# Side-chain replacements in a minibinder against a sensor histidine kinase

The target is a sensor histidine kinase from Chryseobacterium.

Target sequence: MNISMREMLWSLNAGNDTLGSFIDYAILYTTNFLKKTKIMVYSESEDIIAETPISTEMRRNLFLCLKEAVNNVYKHSHADTLNLSFLQEKNCFSMKISDNGTGIPDDQKEGNGLRNMRRRMNELSGEFSIIQENHGTSLLFSIVL

Starting binder sequence: MSEKARALLEEAKAKAEKFLAEHGYTVDPDDPEYQYRLMIAIRVSLARRLYAKGKRKEIPFKVDENASPEEEHAELLEELEE

Folding the sequences together gives this model.
């Protein structure tokens, strides 16, 4: 059970609480989690000041949102690609997780995973948006640093 | 492969090894799982350099663990030399 121990160690390492460290780990986690799938992982970053500090609470909640989003792509999307997009504008940081899968094919739009991600973003006083299109789903997470 | 590209790759490898150690991954050069994570972490390090230079917006991260680091990261290394 290596993921839970690794998450605990990462949560306790307050000396590395930066946007750059979060983004690097987000990419590593996602790519490794999807290792045995056909899903191609892409990432892009824009205007990131890598040494920008983030709180342990922001880091933890954003990572838990990432885990849930990536798990949803793995279990439900039938996607061929997953894109991680990171943007910093002044004091606002955004993470977007996009797939090219089928999304939610039936009327059941509100699952426990989506509800949990919204709750975590509310705890950070951030924003959580769901963008569903014919060719995929995008989850957008935005916080004030 | 140029001397500059080789130097960039060696630096990225060193940063990747440090990154993995700092995040609780056991260093084991004979473990295929460690080698796969190292290949990703090297790519992450190179991608960060490209983003800092503004050269590329979207980078693929799935890696072939059977390829050499030189082969797998050649495209990124060429872009970094431009």
């Amino acid at each position: 059970m290596n993921i839970s121990m690794r998450e605990m160690l990462w949560s306790l390492n307050a000396g590395n609480d930066t946007l750059g460290s979060f983004i690097d780990y987000a990419i590593l986690y996602t790519t490794n989690f999807l290792k045995k799938t056909k899903i191609m992982v892409y990432s892009e970053s824009e205007d990131i000041i890598a040494e920008t500090p983030i709180s342990t609470e922001m880091r933890r909640n954003l990572f838990l949102c990432l885990k849930e989003a990536v798990n949803n792509v793995y279990k439900h999307s039938h996607a061929d690609t997953l894109n991680l997009s990171f943007l910093q504008e002044k004091n606002c940081f955004s993470m977007k997780i996009s797939d090219n899968g089928t999304g939610i094919p039936d009327d059941q739009k509100e699952g426990n995973g989506l509800r949990n991600m919204r709750r975590r973003m509310n705890e950070l006083s951030g924003e959580f948006s769901i963008i569903q299109e014919n060719h995929g789903t995008s989850l957008l997470f935005s916080i004030v640093l | 492969m140029s001397e500059k590209a080789r130097a960039l790759l060696e630096e990225a490898k060193a940063k990747a090894e440090k990154f993995l150690a700092e995040h609780g991954y056991t260093v084991d050069p004979d473990d295929p799982e460690y080698q796969y994570r190292l290949m990703i972490a090297i790519r992450v390090s190179l991608a960060r350099r490209l983003y800092a230079k503004g050269k590329r917006k979207e980078i693929p991260f799935k890696v072939d663990e059977n390829a050499s680091p030189e082969e797998e990261h050649a495209e990124l290394l060429e872009e970094l030399e431009e």

All structures and binding effects described here are model predictions, and experiments might show otherwise.

(1) In our computational screen, I40V is predicted to strengthen binding, and it is carried forward. In the binder's second helix, Ile40 rests against target Leu28, Thr31 and Asn32. Valine keeps the Leu28 and Thr31 contacts, and binder Tyr36 now also reaches Thr31, suggesting that a smaller side chain lets the helices fit together better.

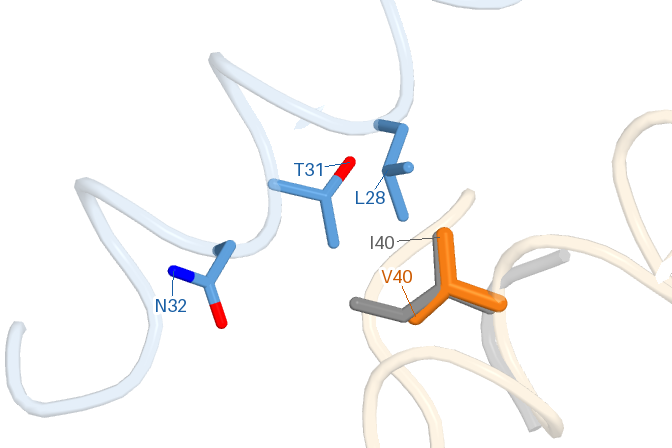
I40V beside target Leu28, Thr31 and Asn32, with the old side chain gray, the new one orange and target residues blue. Each close-up shows one of several predicted models, with close polar atoms joined by dashes; the discussion ignores those that don't recur across predictions.

(2) In simulations of the complex, the F19Y variant binds far less favorably than the best design so far, and it is discarded. Phe19, in the binder's first helix, lies against target Asp24, Tyr25 and Leu28, whereas tyrosine only grazes them. The added hydroxyl may be hard to accommodate, displacing the ring.

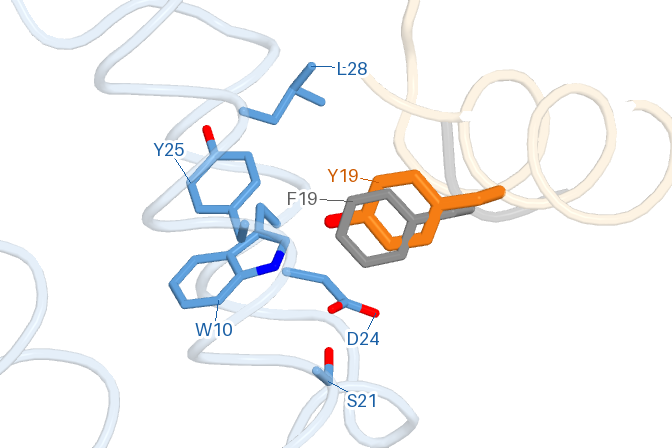
F19Y with target Trp10, Ser21, Asp24, Tyr25 and Leu28.

(3) Predicted binding with Y36R worsens sharply, so tyrosine stays. From the binder's second helix, Tyr36 contacts target Thr31 and Lys35; arginine keeps only Lys35, and binder Lys62 loses hydrogen bonds to the nearby target backbone. Exchanging an aromatic ring for a positive charge beside a lysine is plausibly unfavorable.

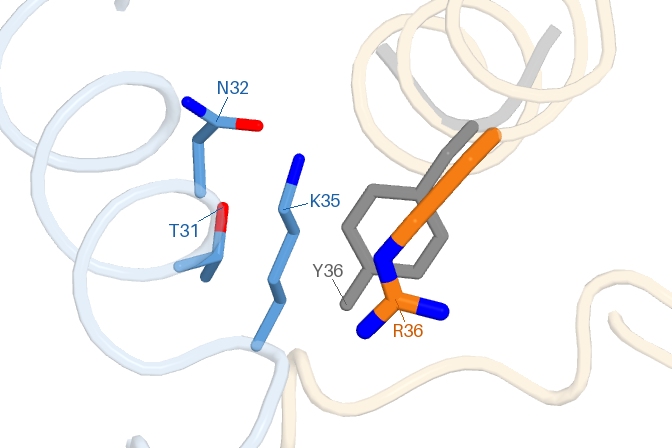
Y36R with target Thr31, Asn32 and Lys35.

(4) The binder with V40L is expected to bind much less avidly than the best design so far, and valine is retained. Leucine still touches target Leu28 and Thr31, but binder Tyr36 shifts from target Thr31 to Asn32, and binder Lys62 loses hydrogen bonds. As the first trial suggests, extra bulk here seems to disturb neighboring contacts.

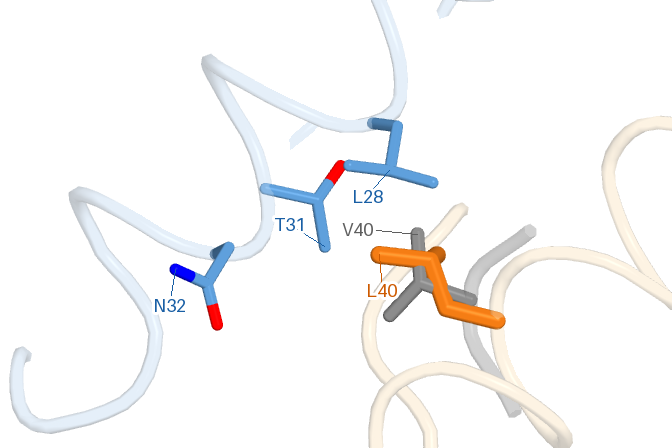
V40L with target Leu28, Thr31 and Asn32.

(5) If F61L is introduced, the prediction is severe impairment, and the replacement is rejected. Phe61, in a binder loop, contacts target Ile27 and Ser43 and forms a backbone hydrogen bond with Val41 in a target strand. Leucine preserves these and adds packing against target Val41 and Tyr42, so the contacts do not explain the loss.

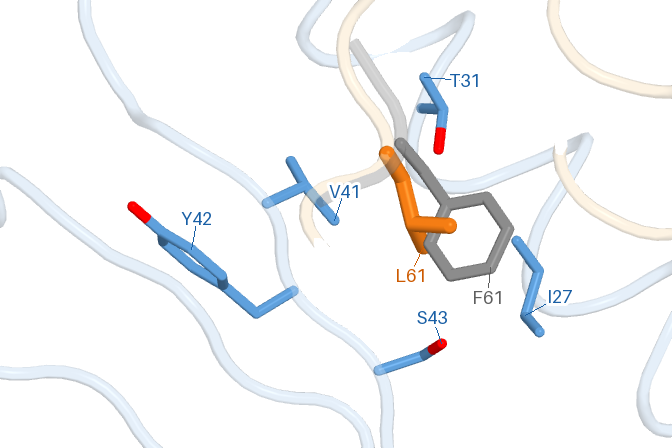
F61L with target Ile27, Val41, Tyr42 and Ser43.

(6) F61E is predicted to weaken binding greatly and is also rejected. Glutamate keeps the contacts of phenylalanine and gains others, including a hydrogen bond to target Ser43. The cost of drawing a carboxylate out of water to lie beside hydrophobic target Ile27 and Val41 may outweigh these gains.

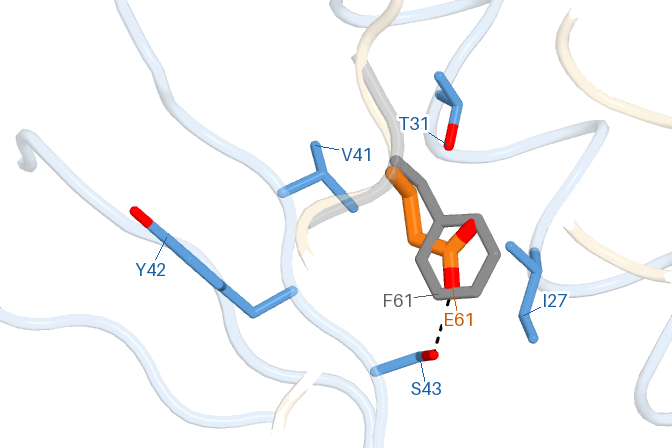
F61E with target Ile27, Val41, Tyr42 and Ser43.

(7) In simulations, the V44L variant binds far less favorably than the best design so far and is dropped. Both side chains reach target Asp24 and Ile27 from the second helix. With leucine, however, binder Phe19 parts from target Tyr25, and binder Arg48 from target Gly20, as though the longer residue were wedging the surfaces apart.

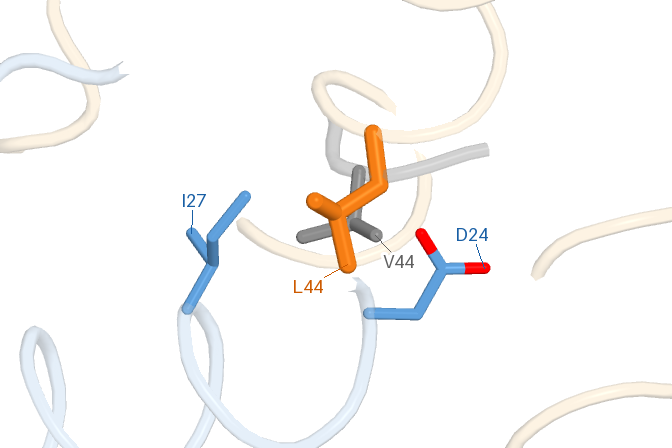
V44L with target Asp24 and Ile27.

(8) Computed binding with I59V worsens greatly, so isoleucine remains. Either residue in this binder loop forms a backbone hydrogen bond with target Ser43, leaving no direct explanation. Binder Lys62 loses contacts with target Lys35, Ile39 and Val41, which could mean that isoleucine helps position the loop.

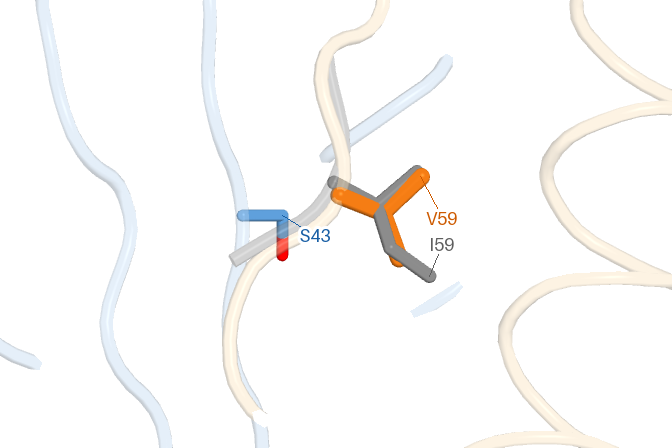
I59V with target Ser43.

(9) The binder with E58R is expected to bind more avidly than the best design so far, and this replacement is carried forward with I40V. In the binder loop, Glu58 touches target Tyr42 and hydrogen-bonds to Asn83, but sits near the target's negatively charged Glu44. Arginine preserves both contacts, so relief of charge repulsion is the likely benefit.

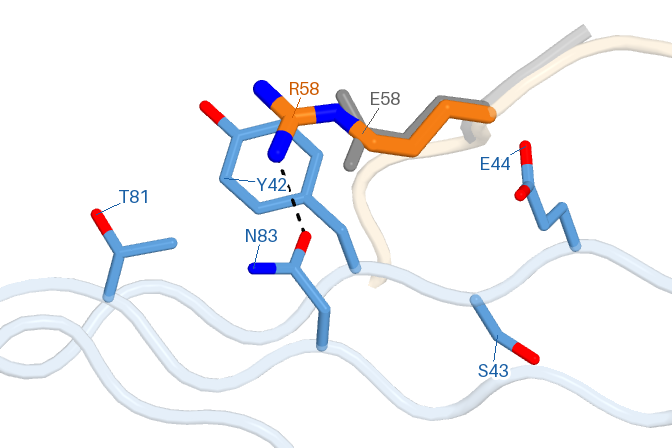
E58R with target Tyr42, Glu44 and Asn83.

(10) If Y51I is introduced, the predicted result is impairment, and tyrosine is kept. Tyr51, in the binder's second helix, hydrogen-bonds to the backbone of target Ser43 and leans on Glu44 and Ser45. Isoleucine retains only Ser45, probably because it lacks both the reach and the hydroxyl of tyrosine.

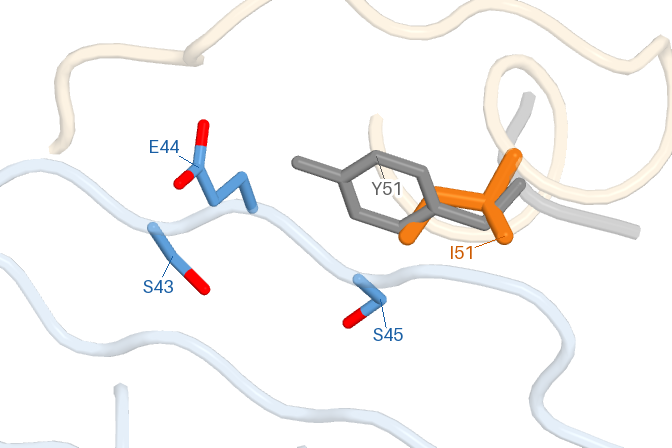
Y51I with target Ser43, Glu44 and Ser45.

(11) In our screen, R37T is predicted to leave binding essentially unchanged, and it is not adopted. Arg37, in the binder's second helix, only brushes target Leu28 and Asn32. Threonine settles against Leu28 and hydrogen-bonds to Asn32, but such a bond may merely replace one with water.

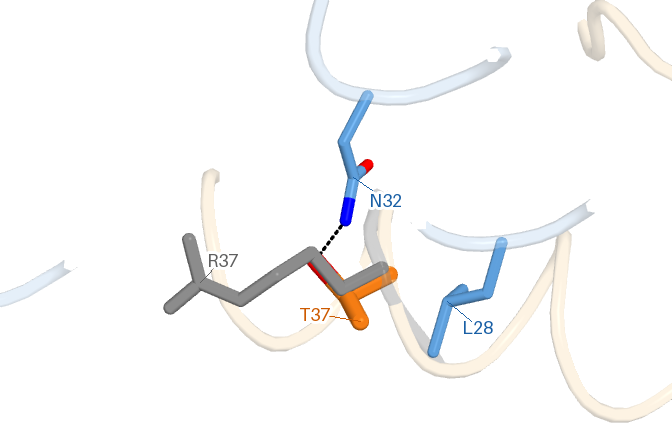
R37T with target Leu28 and Asn32.

(12) In simulations, the K62N variant binds about as favorably as the best design so far, which stands. Lys62, in the binder loop, hydrogen-bonds to the target backbone at Leu34, Lys35, Thr37 and Ile39. Asparagine bonds to the backbone at Ile39 and Val41 and keeps the contact with target Met40, so one polar arrangement apparently substitutes for another.

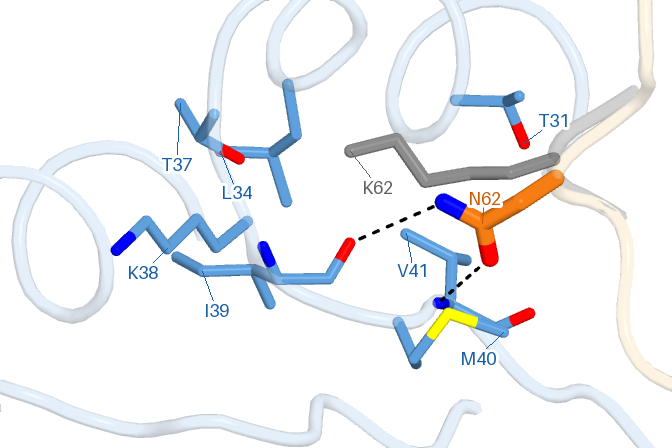
K62N with target Leu34, Thr37, Ile39, Met40 and Val41.

(13) Predicted binding with F61M holds, and phenylalanine stays. Methionine keeps the contacts with target Ile27 and Ser43 and the backbone bond to Val41, while trading packing against Thr31 for Val41. An aromatic ring thus seems dispensable. Given the results with leucine and glutamate, the site may require both nonpolar character and a shape that flexible methionine can adopt.

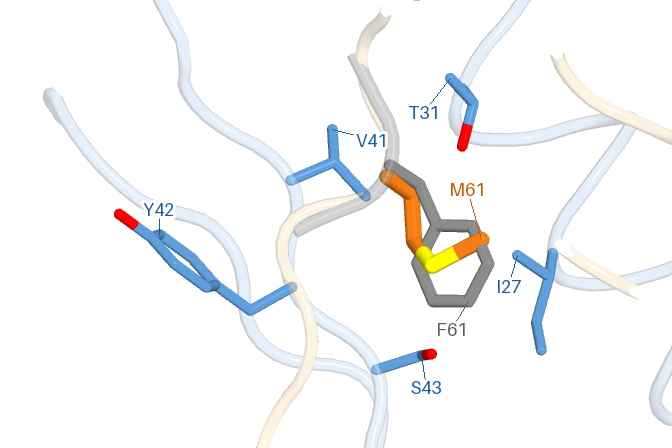
F61M with target Ile27, Thr31, Val41 and Ser43.

(14) The binder with D28N is expected to bind about as avidly as the best design so far, and the replacement is set aside. Neither residue at this loop position makes lasting contact with the target, which probably explains why removing the charge matters little.

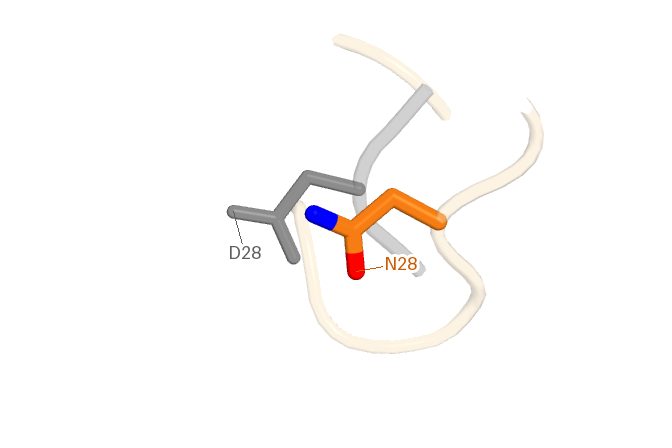
D28N, with no target residue close enough to be drawn.

(15) If R48Y is introduced, the prediction is severe impairment, so arginine is retained. From the binder's second helix, Arg48 lies against target Gly20 and forms a salt bridge with Asp24. Tyrosine gives up both and touches target Ala50 instead, apparently a poor exchange for the charge pair.

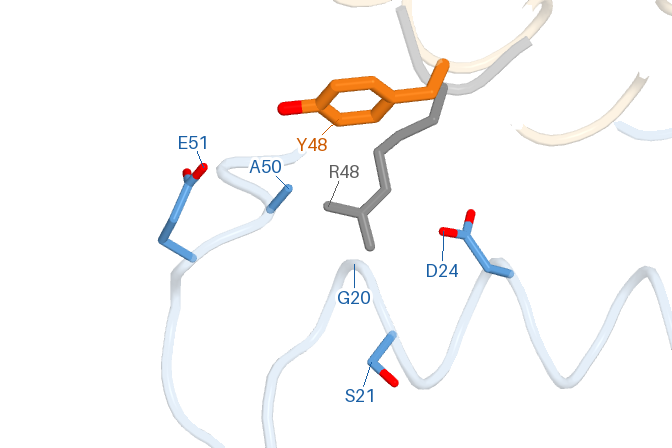
R48Y with target Gly20, Asp24 and Ala50.

(16) L20A is predicted to weaken binding greatly and is discarded. Leu20, in the binder's first helix, has only a glancing contact with target Leu28, and alanine has no persistent one. This difference hardly explains so large an effect; leucine may instead support the binder's own fold.

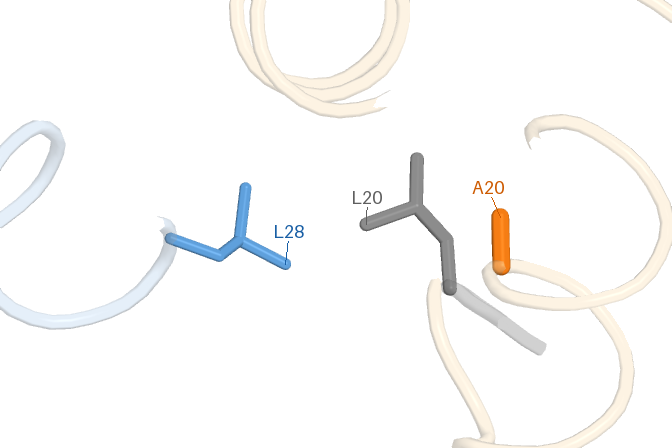
L20A with target Leu28.

(17) In simulations, the V40E variant binds far less favorably than the best design so far and is rejected. Glutamate hydrogen-bonds to target Thr31 but loses valine's packing against Leu28 and Thr31, while binder Tyr36 separates from target Lys35. Together with the results for isoleucine and leucine, this suggests a site suited to a compact nonpolar residue.

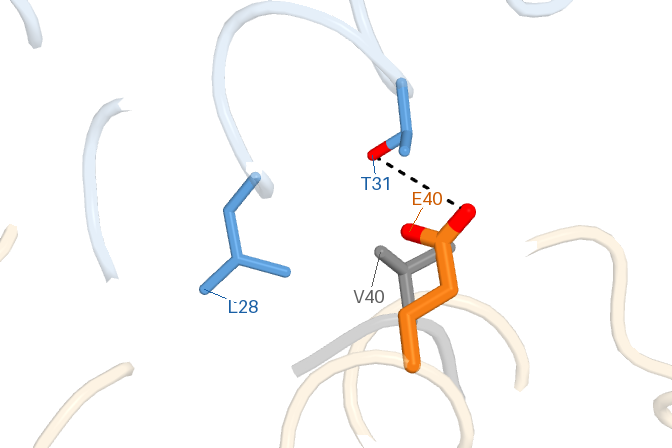
V40E with target Leu28 and Thr31.

The best design overall is I40V/E58R, which is predicted to bind far better than the starting design and has a confidently modelled interface.

Final binder sequence: MSEKARALLEEAKAKAEKFLAEHGYTVDPDDPEYQYRLMVAIRVSLARRLYAKGKRKRIPFKVDENASPEEEHAELLEELEE

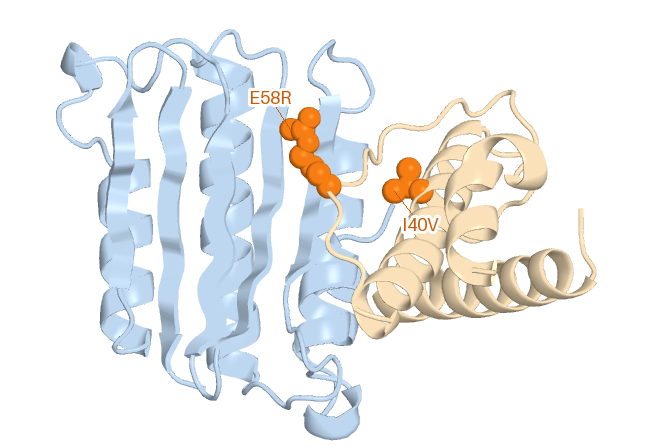
The final complex, with the target pale blue, the binder pale orange and the I40V/E58R side chains as orange spheres.

The predictions favor a binder that engages both the target helix around Asp24 to Thr31 and the strand around Val41 to Ser45. Against the helix, they favor compact valines at binder positions 40 and 44, phenylalanine at 19, tyrosine at 36, and arginine at 48 to pair with target Asp24. Along the strand, they favor backbone hydrogen bonds from binder positions 59 and 61, with phenylalanine or methionine at 61, tyrosine at 51, arginine at 58, and a hydrogen-bond donor such as lysine or asparagine at 62.

The predictions disfavor extra bulk at binder positions 19, 40 and 44, negative charge at 40, 58 and 61, arginine at 36, and leucine at 61. They also argue against shortening binder Leu20 or Ile59, even though these side chains make little direct contact with the target.